A protein surface built from β-strands and loops poses a double chemical problem. Its exposed backbone needs hydrogen-bond partners to replace displaced water, while its nonpolar side chains need a complementary shape to lie against. Here that surface belongs to the cell shape determination protein CcmA, and the binder is a 72-residue miniprotein.

Target sequence: MFSKRVKPPQNFGDIRAFLGEGTSFSGTLQFEGTVRLDGRFEGDISGGDLLIIGETATVRADIKVGSLVVGGRLEGNIVARKRVEILSTAQVSGSIKTSSLIVCDGAALNGSCEMRREEAKVVHLNQKRGDEAQGIGLR

Starting binder: SELWYVVLRIRHGEVPMSLSLKPAESAAEARRELRRMREQFARAGYDVDDENISFEIFDEAEFAAFQAELNQ

Co-folded model of the target and the binder:
Amino acid sequence: MFSKRVKPPQNFGDIRAFLGEGTSFSGTLQFEGTVRLDGRFEGDISGGDLLIIGETATVRADIKVGSLVVGGRLEGNIVARKRVEILSTAQVSGSIKTSSLIVCDGAALNGSCEMRREEAKVVHLNQKRGDEAQGIGLR
Amino acid sequence: SELWYVVLRIRHGEVPMSLSLKPAESAAEARRELRRMREQFARAGYDVDDENISFEIFDEAEFAAFQAELNQ
């Protein structure tokens, strides 16, 4: 069995900031743009357009971001203004408030989900309104 | 007791980031946590001596000013 530590990118300007495997922090992360986490984090995460929780990450946090993609383990209260995508490898528990939720086959999701319609969005069409939550991936 | 905040700031490119650790209850604890964070980032491949990366310890007043600065 060969164990190898993954070397993350060394600059933030051309990609995404991240915490590598084996790192562990507790506190508050604030960012702009896109951030990827691959280590262990506990606390609060806010800001940014996109947060990516990689397959090797374990996160226990209250999260307030634009969009969220989860491939790892996540526990907490999640507010994503646009979208949450829970990948096949993910284990998510807690609460989710978002406008769009996608749960891939194989994902584990425990807790509650609140789907928010865009406020001030009154569409005067005969099209069916999404009174029911999209991406109802409970179970 | 006074709280002390260990703060990492990265100002590289267009992706600014700050990470503030859970507050410490003493300056000695804060210094220990700062060393730990710096070591972890170095092992992760960051150039921790880069001029765009700073590791700082703030008292409560300094931390409040820092947070107000971020919200501008």

All structures here are models, so every effect on binding is a prediction rather than a measurement. At the start, the binder's second strand pairs with the target backbone from S26 to E32, and its first helix lies over target T23 to F25. Mutations are always in the binder, and each mutant is built from and compared with the incumbent, the best design so far.

Q: What does Q40->K do in the binder's helix?

A: It is predicted to impair binding. Glutamine rests against target T23 and F25, whereas the lysine mutant cannot be placed reliably. A positive charge may be poorly tolerated so near the aromatic ring.

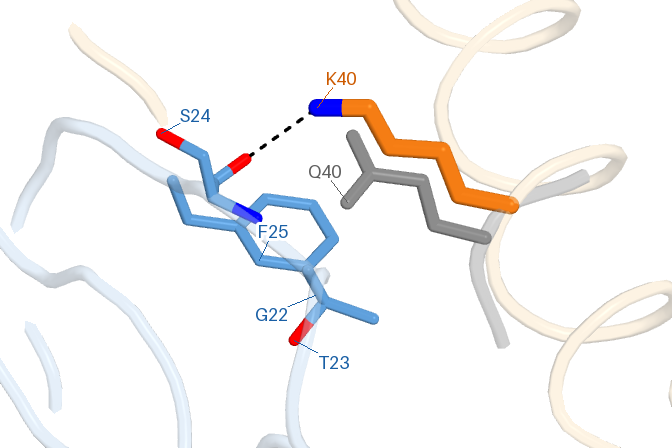
Q40->K beside target T23, S24 and F25, with the old side chain gray, the new one orange and target residues blue. Here and below, any dashes link polar atoms that lie close in one sampled model; the text follows the consensus of the predictions, so the two can differ.

Q: How do S20->Y and R36->K fare together?

A: The pair is predicted to be deleterious. Binder S20 pairs through its backbone with target T28, and binder R36 hydrogen-bonds to the backbone of target S24. The mutant's docking is uncertain, and either mutation could be responsible.

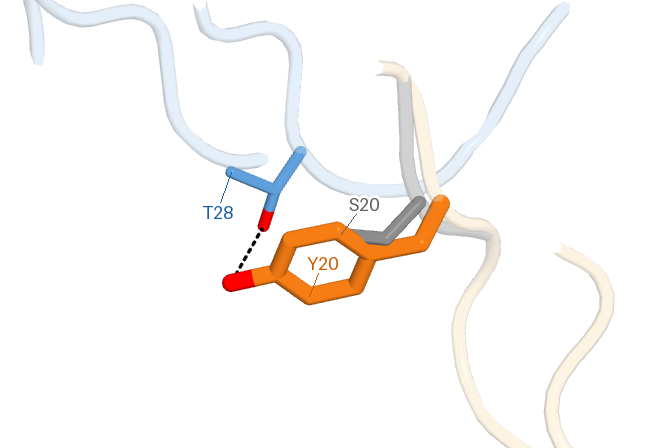
S20->Y beside target T28.

Q: What follows from L21->Y, on the binder's second strand?

A: Binding is predicted to be greatly impaired. Leucine sits against target F25, and with tyrosine no dependable complex emerges. The rigid ring and its hydroxyl may not fit the space leucine fills.

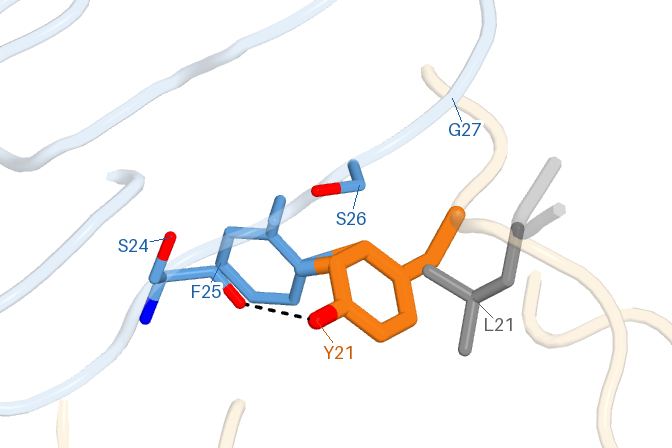
L21->Y near target S24 to G27.

Q: What about S20->Q?

A: This is predicted to impair binding. Glutamine keeps the backbone pairing with target T28 and adds side-chain contact with it, so the contacts leave the loss unexplained.

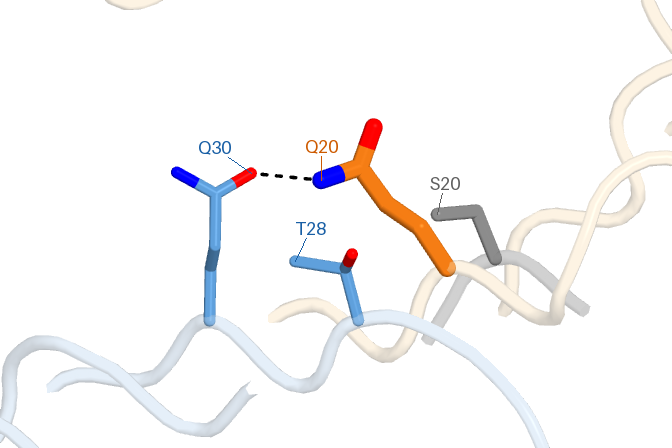
S20->Q near target T28 and Q30.

Q: Does I10->V matter, on the binder's first strand?

A: It is predicted to be neutral. Neither side chain touches the target consistently here, and both are β-branched residues well suited to a strand. The starting design remains the incumbent.

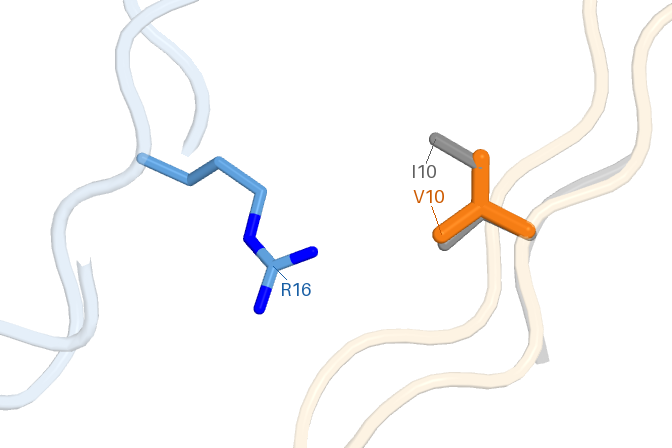
I10->V near target R16, with the old binder overlaid on the new pose.

Q: What happens with L21->F plus helix mutation A44->S?

A: The combination is predicted to be strongly deleterious. Binder A44 has no stable target contact, while binder L21 meets target F25, which makes the new ring the likelier cause. The mutant's placement is unreliable, however, and the two effects are not separated.

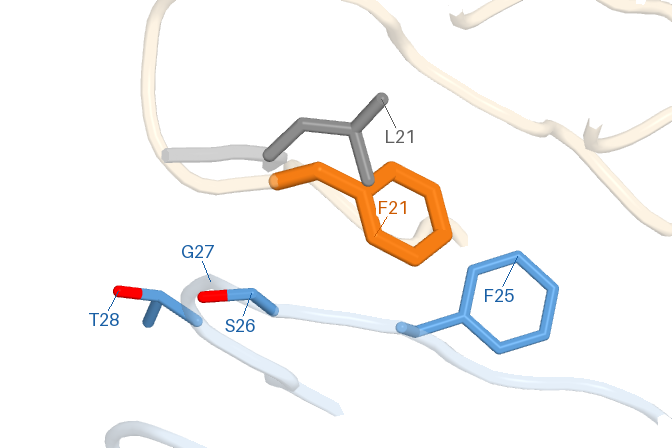
L21->F near target F25 to T28.

Q: How does the binder respond to loop mutations G45->T and Y46->L?

A: Together they are predicted to impair binding. The glycine only grazes target Q10, and the tyrosine brushes target A17 and F18. No trustworthy complex is found for the mutant. Threonine may restrict a loop shape that glycine allows, though either mutation could contribute.

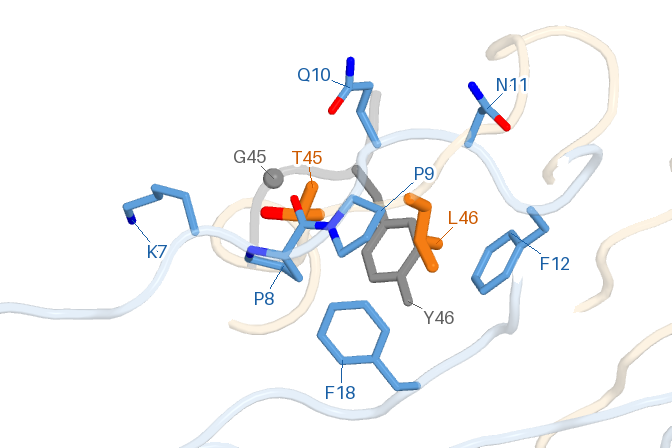
G45->T and Y46->L near target Q10, F12 and F18, overlaid on the earlier pose.

Q: What do P16->K and K22->D do, at opposite ends of the binder's second strand?

A: They are predicted to improve binding greatly, and this mutant becomes the incumbent. Lysine keeps proline's backbone pairing and packing with target E32, while bringing an opposite charge near it. Aspartate keeps the backbone pairing and packing with target S26 and adds a hydrogen bond to that serine. The pose shifts, and binder R36 releases target S24. Both ends may be better secured, but neither mutation can be credited alone.

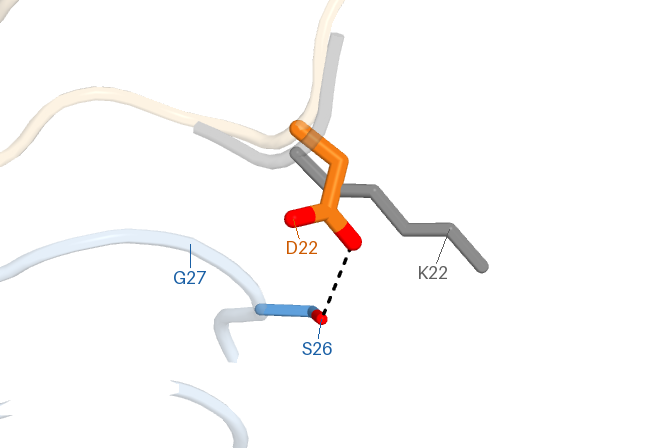
K22->D beside target S26 and G27.

Q: In this background, what comes of L21->Y with Q40->A?

A: The mutant is predicted to be highly deleterious. In the incumbent, both residues lie against target F25, and the glutamine also hydrogen-bonds to the backbone of target S24. The mutant has no reliable placement. Tyrosine alone was costly earlier, so alanine's share is unknown.

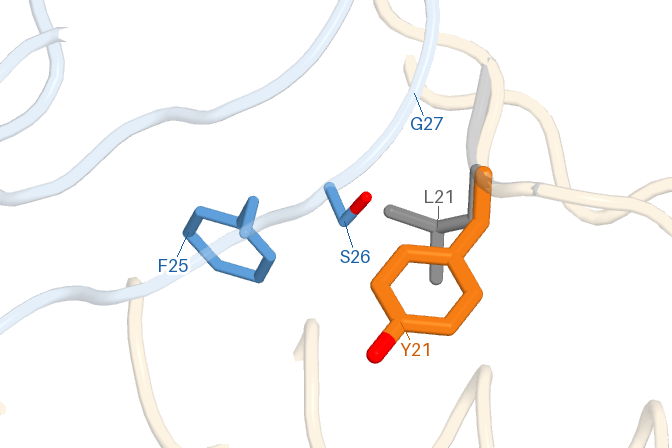
L21->Y near target F25 to G27, overlaid on the earlier pose.

Q: What is the effect of D47->F, in a binder loop?

A: Binding is predicted to be essentially unchanged. Neither aspartate nor phenylalanine holds a lasting target contact, so the added nonpolar surface apparently finds no partner.

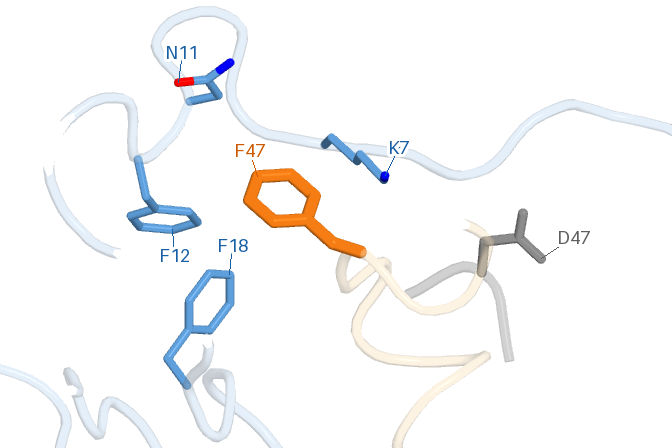
D47->F near target K7, N11, F12 and F18, with the old binder overlaid on the new pose.

Q: And L21->F by itself?

A: It is predicted to impair binding severely. The ring still meets target F25, but the pose moves and neighboring binder D22 loses its backbone pairing and packing with target S26. The extra bulk plausibly pries this end of the strand away.

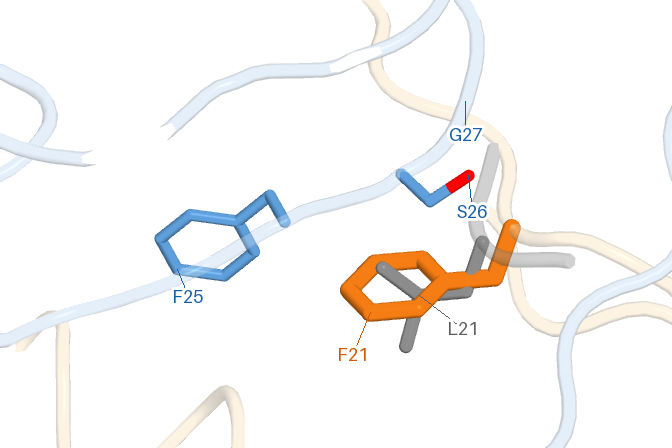
L21->F near target F25 to G27, with the old binder overlaid on the new pose.

Q: How does K16->R compare?

A: The swap is predicted to be neutral. Arginine preserves the positive charge, backbone pairing and packing with target E32. Binder F41 newly touches target F18, and binder Y46 bonds to the backbone of target A17, without evident benefit. Lysine stays.

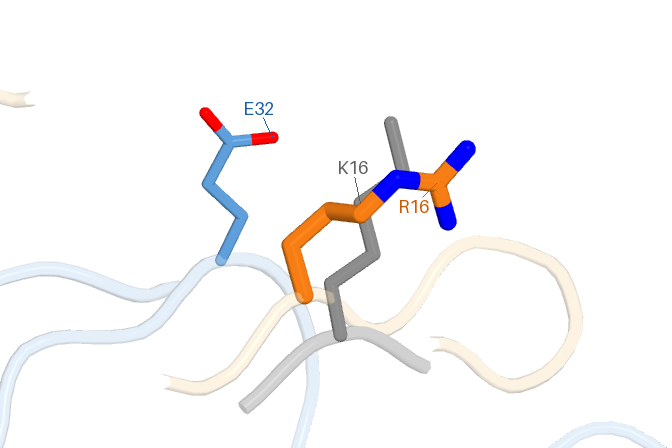
K16->R beside target E32.

Q: What does H12->Q change, on the binder's first strand?

A: Little change in binding is predicted, and histidine is retained. Its packing against target N11 and F12 gives way to a hydrogen bond with the backbone of target D14. Contacts also appear with target I15, F18 and S24, but the exchange seems to balance out.

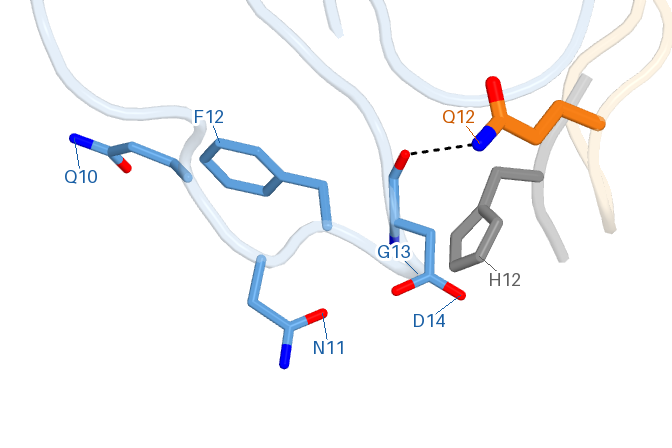
H12->Q near target Q10 to D14.

Q: What results from D22->H with loop mutation D50->K?

A: These are predicted to be very deleterious. Histidine keeps aspartate's interactions with target S26 and also reaches target G27, while binder position 50 stays clear of the target. The contacts do not explain the drop. Making the binder more positive might matter, but neither mutation is isolated.

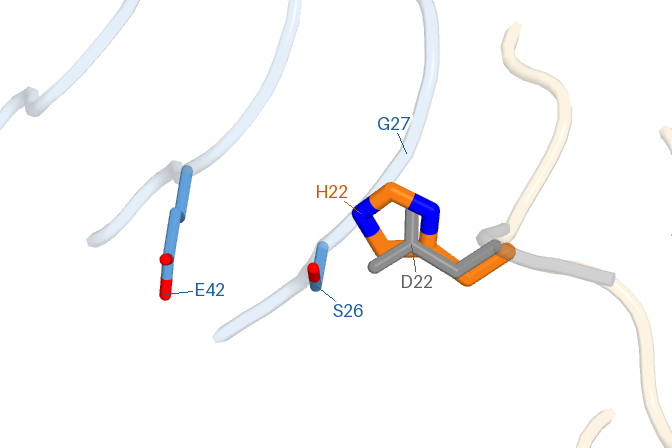
D22->H near target S26, G27 and E42.

Q: Where does L21->M lead?

A: It is predicted to impair binding sharply. Methionine still touches target F25, but binder Q40 and F41 lose that ring, and binder L19 loses target F41. Since this flexible chain and both aromatics are costly, leucine's compact, branched shape appears to organize the surrounding packing.

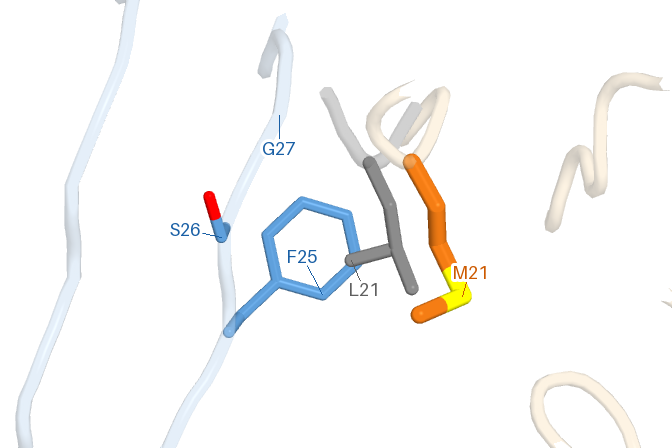
L21->M near target F25 to G27.

Q: What about L19->R, in the middle of the binder's second strand?

A: A large impairment of binding is predicted. Leucine nestles among target F25, L29 and F41, and the arginine mutant cannot be docked with confidence. Burying a charge in this oily patch probably costs hydration with little in return.

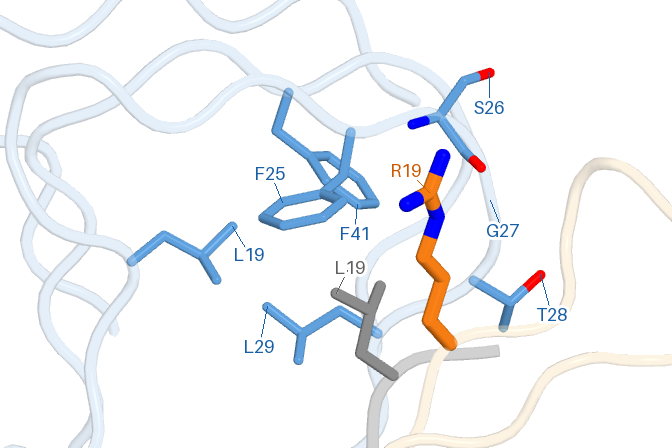
L19->R near target L19, F25, L29 and F41, overlaid on the earlier pose.

Q: How does Y46->N fare in the binder's loop?

A: It is predicted to be beneficial, giving a new incumbent. Tyrosine lies against target F18 and G20 and hydrogen-bonds to their backbones. Asparagine keeps only the bond to F18 and adds one to target R16. Binder H12 and F41 now meet target F18, with binder F41 leaving target F25, and binder A44 settles on target G20. The small amide may let its neighbors approach while still offering polar partners.

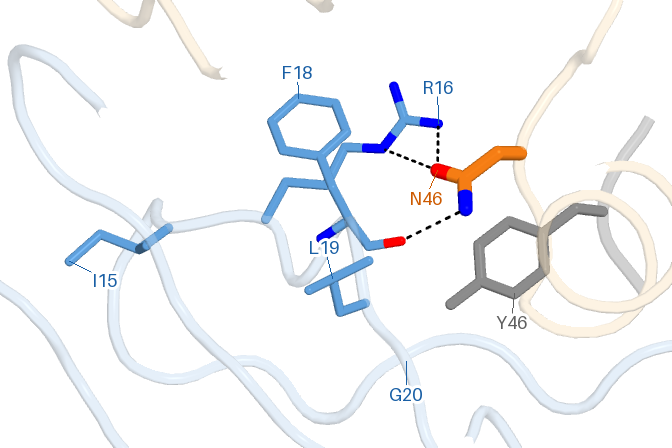
Y46->N near target R16, F18 and G20.

Q: What does R43->F do in the binder's helix?

A: The mutation is predicted to impair binding, so arginine stays. Neither residue contacts the target steadily, yet binder N46 loses its bond to target R16, binder H12 leaves target F18, and binder L19 leaves target L19. The effect seems indirect, perhaps through repositioning of the helix and adjoining loop.

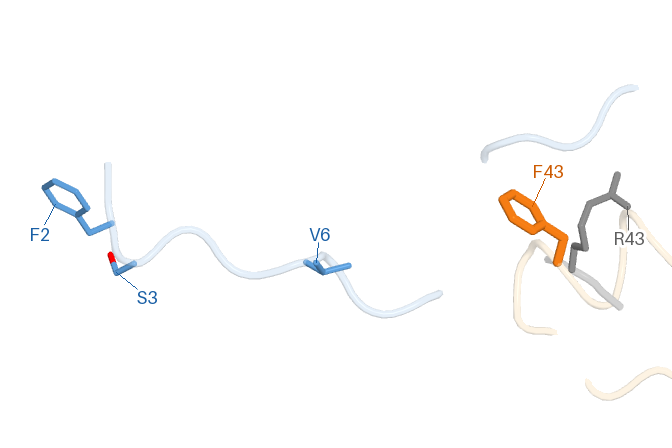
R43->F near target F2, S3 and V6.

The best design overall carries P16->K, K22->D and Y46->N. It is predicted to bind much better than the start, with a confidently modeled interface.

Final binder: SELWYVVLRIRHGEVKMSLSLDPAESAAEARRELRRMREQFARAGNDVDDENISFEIFDEAEFAAFQAELNQ

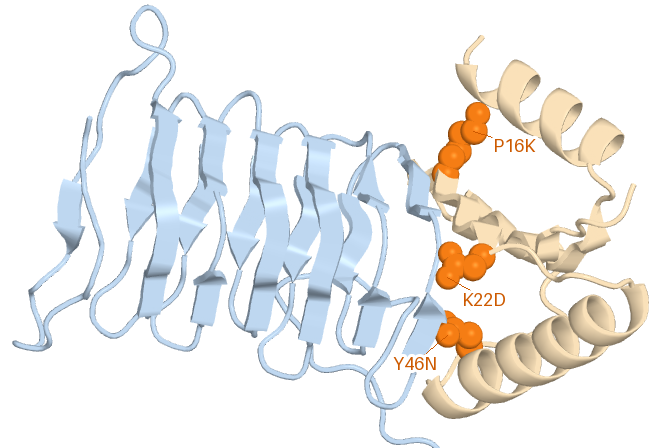
The final complex, with the target pale blue, the binder pale orange and side chains that differ from the start as orange spheres.

For this target, the predictions favor a paired strand whose binder positions 16, 18, 20 and 22 meet the backbone of target E32, Q30, T28 and S26. They favor lysine or arginine at 16 together with aspartate at 22, and serine over glutamine at 20. Between these positions, nonpolar binder M17, L19 and L21 cover a patch that includes target L19, F25, L29 and F41. Binder M37 and Q40 also enclose target F25, with the glutamine bonding to the backbone of target S24. Nearby, binder I10, H12 and F41 surround target F18, and asparagine is favored at binder 46, where it links target R16 and F18.

The predictions argue most strongly against an aromatic or methionine at binder 21, arginine at 19, and histidine at 22 combined with lysine at 50. They also disfavor lysine at 40 and phenylalanine at 43. Above all, they favor side chains that fill the nonpolar patch while leaving the strand pairing intact.